The target is a methyl-accepting chemotaxis protein from Peribacillus, possibly a single domain of it.

Target sequence: MLEQMKSINLSVDMADKGLTPLVFSATKIKEISTLITDISGQTNLLALNAAIEAARAGEHGKGFAVVAEEVRKLADQTKQSANNIHKLGPLIIFKL

Starting binder, an 81-residue minibinder and the first reference: SPPSGGGGPAARMLEAMRRMLESVLAQLQSFLAKLKRRLANVKSNDPDTPQGKKLIERLEQTIRDYEKVIRLIEEQLAEMA

Predicted structure:
Amino acid sequence: MLEQMKSINLSVDMADKGLTPLVFSATKIKEISTLITDISGQTNLLALNAAIEAARAGEHGKGFAVVAEEVRKLADQTKQSANNIHKLGPLIIFKL
Amino acid sequence: SPPSGGGGPAARMLEAMRRMLESVLAQLQSFLAKLKRRLANVKSNDPDTPQGKKLIERLEQTIRDYEKVIRLIEEQLAEMA
């Protein structure tokens, strides 16, 4: 009985302090980070495939070689962005 | 500890999250613009081969995926404003 009433009061106190918007935002940002991680992996595979096709095409593949190099660089940058977002999740948890 | 004029720990964490998203958004927008430019160059300058068509299709899908993520980031930033 008393433990249930304390739990109810804590839940109300969290809503009054505005922690609910923080948790909600952290959840949405984690979802975004997961999508960015997934896309960065797919982008890296695309860069690999483009490099293979450029090598197969020889002289006719020069344009695709440029694309492969640029796509690889951008996959690395996108992966770094996802990692930066992932670091925020643990910081929010440990700061509670 | 004494309160400051900047708000509490939750407010500071929300601002840090907002700054990180703004940085990521700018990086992704720059990447997407460059990727779109490379796609246009490939379409204009390279031979129309089956391998080239497959690469273009995958680049176009990748662009759509990045556009979706950019929209999600923009929506989240608008909610945190």

The structures here are computed models, and every effect on binding is a computed interface score, not an experimental result.

Trial 1 makes three changes to the binder: M13L near the start of its first helix, and L55V and R58S in its second helix. Predicted binding is unchanged, and the reference stays as it is. Met13 touches the target's Leu22 and Ile92, while Leu13 keeps only Leu22. Val55 still reaches Ala50 and Phe64 and adds Glu53. Ser58 keeps the contact with Leu46 that Arg58 had. Small losses and gains may simply offset each other, since most of these contacts survive.

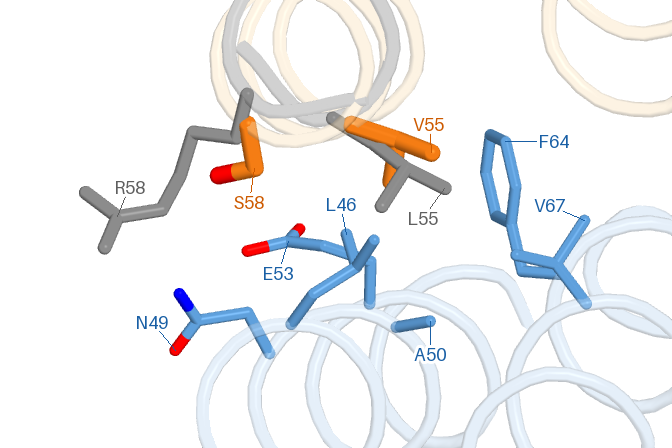
The binder changes L55V and R58S, with the old side chains in gray, the new ones in orange, and target residues including Leu46, Ala50, Glu53 and Phe64 in blue. Here and below, any dashes link polar atoms that lie close in one sampled model; the text goes by what most predictions agree on, which may be fewer bonds.

Trial 2 combines L35F in the first helix with L55I and Y66Q in the second. Predicted binding is reduced, so none of the three is kept. In the reference, Tyr66 lies against the target's Ile39 and Thr78 and hydrogen-bonds to Thr43 and Thr78. Gln66 keeps only the hydrogen bond to Thr43 and loses Ile39. Phe35 and Ile55 both keep contacts with the target. Losing an aromatic ring that also carries a hydroxyl is a plausible part of the cost, but the trial cannot separate the three changes.

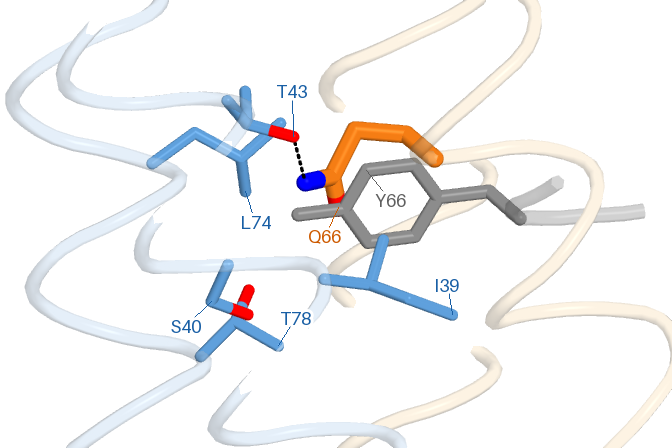
The binder change Y66Q beside the target's Ile39, Thr43, Leu74 and Thr78.

Trial 3 tests A10G, close to the start of the first helix, together with L55V and Y66F. Predicted binding is greatly reduced, and the reference stands. Position 10 has only marginal contact with the target before and after, and Val55 holds the same two partners as Leu55, Ala50 and Phe64. Phe66 still rests on Ile39 and Thr78, but without a hydroxyl it can no longer hydrogen-bond to Thr43 and Thr78. That loss may matter, although glycine's tendency to loosen a helix could contribute too.

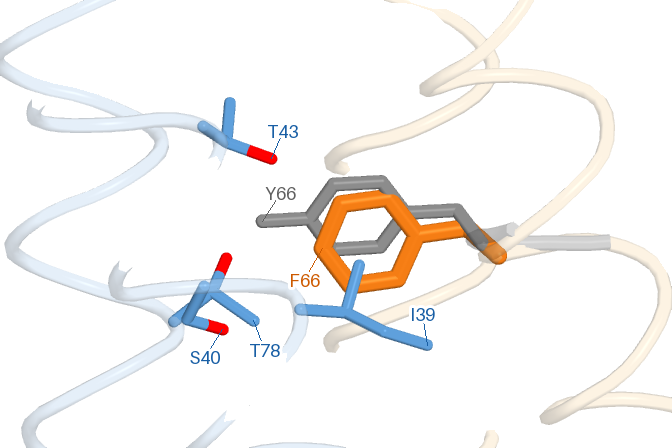
The binder change Y66F, with the target's Ile39, Ser40, Thr43 and Thr78.

Trial 4 brings together L14I in the first helix, D46Q in the loop between the helices, and I73R in the second helix. Predicted binding is greatly reduced, and the reference is retained. The model no longer places the binder reliably, so the new contacts cannot be read. Before the changes, Leu14 meets the target's Leu22, Asp46 meets Phe64, and Ile73 meets Ile32. Putting a charged arginine where isoleucine faces another isoleucine is a likely problem, though the other two changes are not cleared.

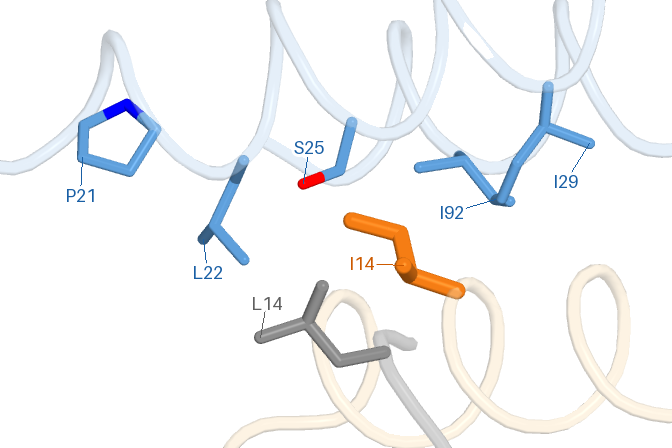
The binder change L14I, near the target's Pro21, Leu22, Ser25, Ile29 and Ile92.

Trial 5 changes two first-helix residues, F31P and R38L, and one in the second helix, Y66L. Predicted binding is greatly reduced, and nothing carries forward. Arg38 forms a salt bridge with the target's Glu70 and also contacts Val66; Leu38 has only a faint contact with Val67. Leu66 keeps Ile39 but loses Thr78 and both hydrogen bonds. Pro31 still touches Leu74, yet proline commonly disrupts a helix. Any of these losses could contribute, and the trial doesn't rank them.

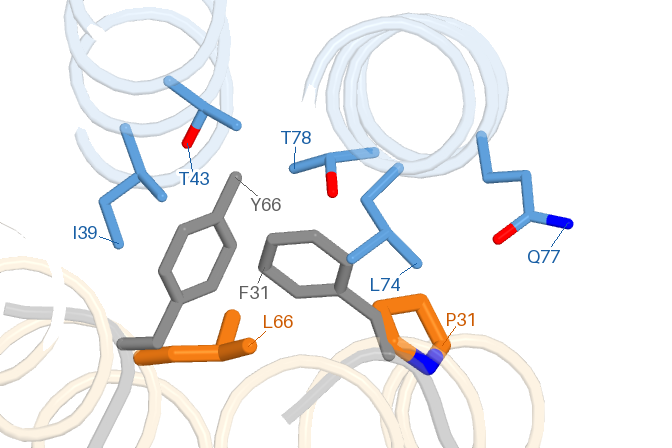
The binder changes F31P and Y66L, with the target's Ile39, Thr43, Leu74, Gln77 and Thr78.

Trial 6 makes one change, Q61E, in the second helix. Predicted binding is unchanged, and the reference keeps Gln61. Neither side chain has a steady contact with the target, which fits the lack of effect even though the change adds a negative charge.

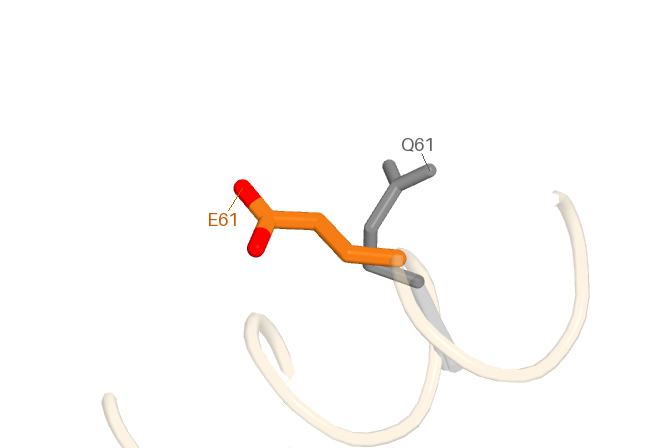
The binder change Q61E, where no target residue is close enough to be drawn.

Trial 7 pairs Q61E with two further changes, F31N in the first helix and D65S in the second. Predicted binding is improved, and all three changes are carried forward into a new reference. Phe31 rests on the target's Leu74; Asn31 keeps that contact and adds a hydrogen bond to Thr78. Asp65 sits against Ile39, whereas Ser65 instead hydrogen-bonds to Gln42. The backbone of residue 61 also hydrogen-bonds to Gln42, so that contact doesn't belong to the glutamate side chain. The new polar pairings may help, but the gain belongs to the trio: Q61E alone did nothing in trial 6, and the other two are not tested apart.

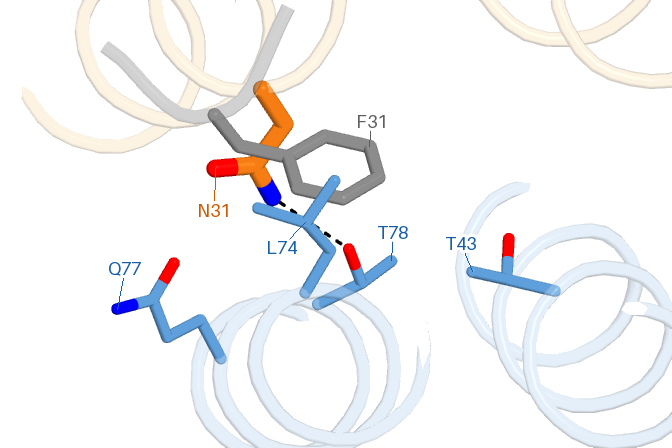
The binder change F31N beside the target's Thr43, Leu74, Gln77 and Thr78.

Trial 8 returns to position 55 with L55V alone, now on the new reference. Predicted binding is unchanged, and Leu55 stays. In this reference Leu55 touches the target's Phe64 and Val67; Val55 keeps Phe64 only. Nearby, binder residue Lys54 gains a salt bridge with Glu53, while Arg58 loses Asn49. The smaller side chain is still hydrophobic, which may be enough here.

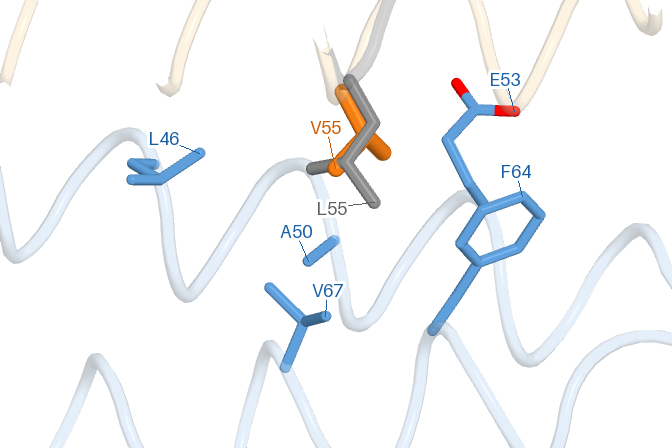
The binder change L55V, with the target's Leu46, Ala50, Glu53, Phe64 and Val67.

Trial 9 applies L28K in the first helix with L55G and R58K in the second. Predicted binding is greatly reduced, and the reference stands. No dependable placement of the binder comes out of the model, so only the old contacts can be described: Leu28 on the target's Ile36, Leu55 on Phe64 and Val67, and Arg58 on Asn49. Lysine puts a charge beside Ile36 and glycine removes the side chain at 55, so either could plausibly hurt.

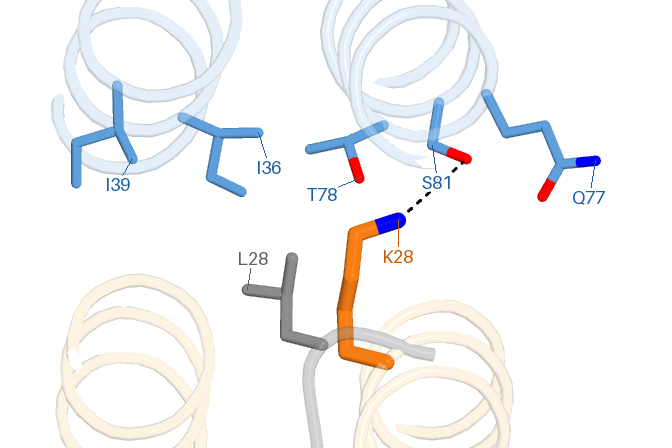
The binder change L28K, near the target's Ile36, Ile39, Gln77, Thr78 and Ser81.

Trial 10 changes only the serine introduced at position 65, S65T. Predicted binding is reduced, and Ser65 remains. Thr65 keeps the hydrogen bond to the target's Gln42 and even adds contact with Ile39. The listed contacts therefore do not explain the loss; the extra methyl group may fit poorly, but that is only a guess.

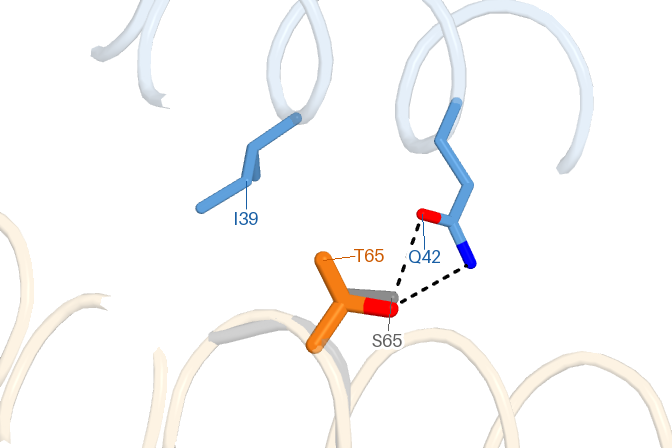
The binder change S65T beside the target's Ile39 and Gln42.

Trial 11 joins L35W in the first helix to G52N and Y66H in the second. Predicted binding is greatly reduced, and all three changes are dropped. The new pose is too uncertain to interpret. In the reference, Leu35 touches the target's Leu74, Gly52 only grazes Phe64, and Tyr66 combines contact with Ile39 and hydrogen bonds to Thr43 and Thr78. The bulk of tryptophan or the loss of tyrosine might be to blame, but the trial cannot tell which.

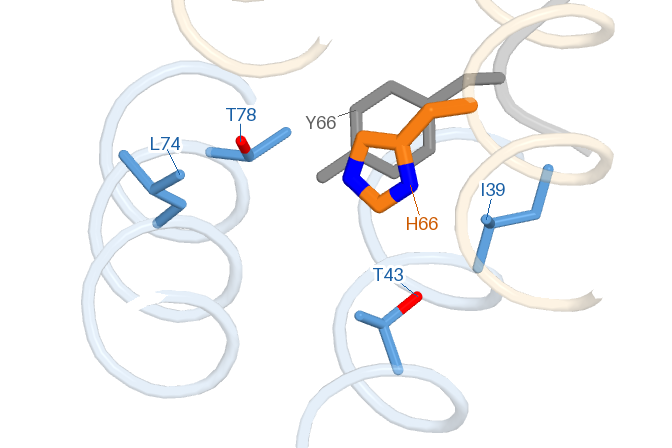
The binder change Y66H, with the target's Ile39, Thr43, Leu74 and Thr78.

Trial 12 combines M17W and V24S in the first helix with V69Y in the second. Predicted binding is greatly reduced, and the reference is kept. Met17 spans the target's Leu22, Ser25, Ala26, Ile29 and Ile92. Trp17 retains only Ile29 from that set and turns up against Ile85 and Leu88. Ser24 is left with marginal contacts, while Tyr69 gains contact and a hydrogen bond with Asp38. More contact at position 69 doesn't rescue the design; the bulky, rigid tryptophan may be displacing a flexible side chain that suits its surroundings.

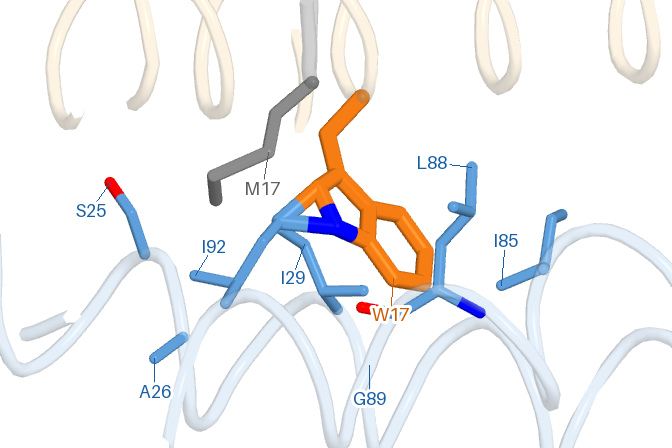
The binder change M17W, near the target's Ser25, Ala26, Ile29, Ile85, Leu88 and Ile92.

Trial 13 alters three first-helix positions: L21V, V24I and K34L. Predicted binding is greatly reduced, and none is adopted. Val21 touches the target's Ile32 instead of Ile29. Ile24 keeps Ser81 and Ile85 and adds Ile36, and Leu34 still meets Leu74. Elsewhere, Tyr66 loses its hydrogen bond to Thr78. These modest shifts do not clearly account for so large a drop.

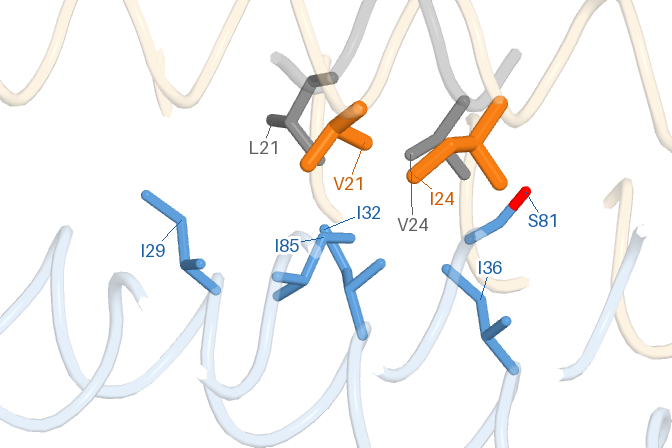
The binder changes L21V and V24I, with the target's Ile29, Ile32, Ile36, Ser81 and Ile85.

Trial 14 makes the single change P2D in the loop at the start of the binder. Predicted binding is unchanged, and Pro2 stays. Neither residue has a steady contact with the target, so even a new negative charge has little to act on.

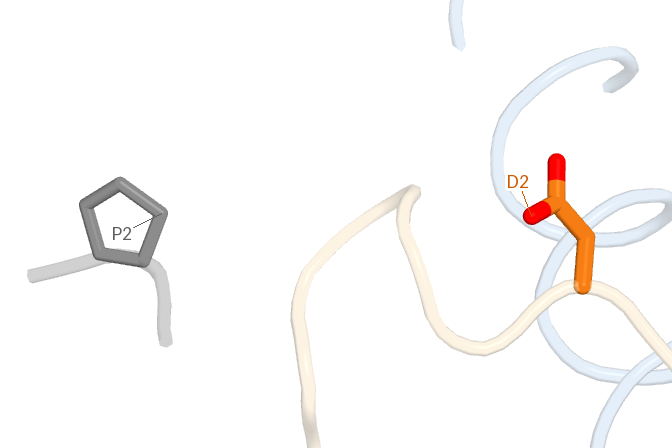
The binder change P2D, with the old binder laid onto the new pose and no target residue close enough to be drawn.

Trial 15 tests V69N alone in the second helix. Predicted binding is greatly reduced, and Val69 is retained. Val69 rests on the target's Leu35 and Ile39; Asn69 keeps Ile39 but loses Leu35. A polar amide is probably a poor substitute for a hydrophobic side chain between two hydrophobic neighbors.

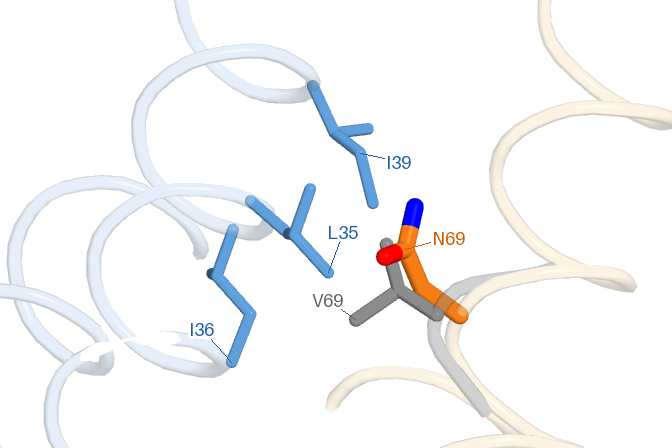
The binder change V69N beside the target's Leu35, Ile36 and Ile39.

Trial 16 changes only position 35 of the first helix, L35Y. Predicted binding is greatly reduced, and Leu35 remains. The binder's placement becomes unreliable, so no new contact can be cited. Leu35 touches the target's Leu74 in the reference, and tyrosine's larger, partly polar side chain may not fit in its place.

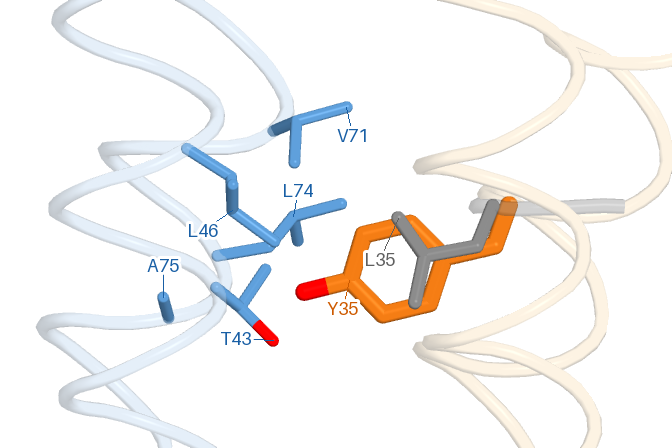
The binder change L35Y, near the target's Thr43, Leu46, Val71, Leu74 and Ala75.

Trial 17 trims a first-helix side chain with V24A. Predicted binding is unchanged, and Val24 stays in the reference. Val24 touches the target's Ser81 and Ile85, whereas Ala24 makes only marginal contact with them and with Ile36. This spot seems to tolerate a smaller side chain, provided it is still nonpolar.

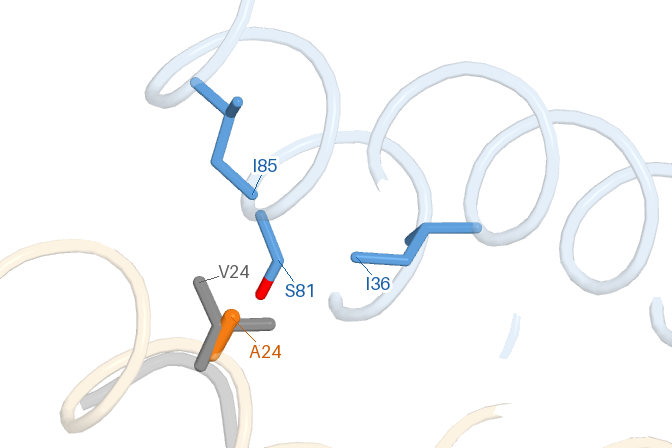
The binder change V24A, with the target's Ile36, Ser81 and Ile85.

Trial 18 makes the single change L55I in the second helix. Predicted binding is improved, and Ile55 is carried forward. Leu55 touches the target's Phe64 and Val67; Ile55 keeps Phe64, gives up Val67, and gains Asn49 and Ala50. Isoleucine is as hydrophobic as leucine but branches closer to the backbone, a shape that may suit this patch better.

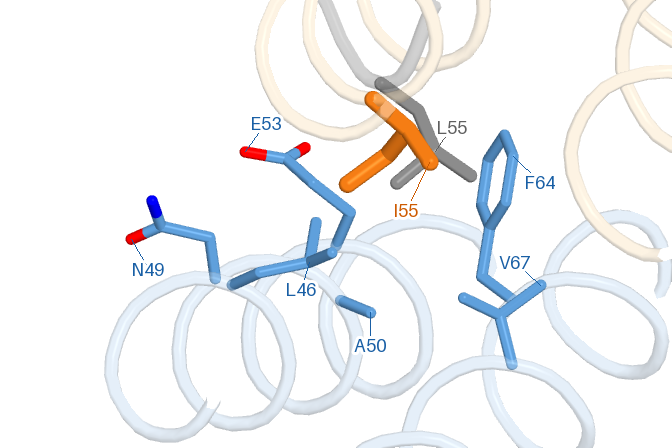
The binder change L55I, with the target's Leu46, Asn49, Ala50, Glu53, Phe64 and Val67.

The best design overall is therefore the one from trial 18, which carries F31N, L55I, Q61E and D65S relative to the start: SPPSGGGGPAARMLEAMRRMLESVLAQLQSNLAKLKRRLANVKSNDPDTPQGKKIIERLEETIRSYEKVIRLIEEQLAEMA

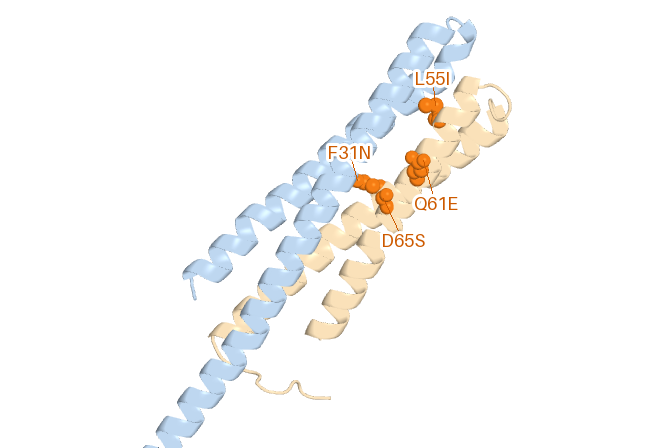
The whole final complex, with the target in pale blue, the binder in pale orange, and the side chains that differ from the start as orange spheres.

For this target, the predictions favor a two-helix binder with a largely hydrophobic face and a few well-placed polar groups. The clearest evidence comes from changes made alone. Position 69 wants a hydrophobic side chain such as valine against Leu35 and Ile39, not asparagine. Position 35 favors leucine over tyrosine, and the mixed trials with phenylalanine and tryptophan there also fare poorly. Position 55 accepts valine and does best with isoleucine in the later reference, although L55I also appears in the losing mix of trial 2. Position 65 prefers serine to threonine, and position 24 tolerates alanine.

Other lessons are less certain. Tyr66 offers both a ring for Ile39 and hydrogen bonds to Thr43 and Thr78, and every trial that replaces it does worse, but always alongside other changes. Arg38, paired with Glu70, and Met17, set among several mostly hydrophobic residues, also look worth keeping on similarly mixed evidence. Asn31 and Ser65 arrive together in an improved design, so their separate shares are unknown. The predictions advise against charge facing the target's isoleucines, and against proline or glycine within the helices, though only mixed trials test these. Positions 2 and 61, where side chains have no steady contact, offer little to gain by themselves.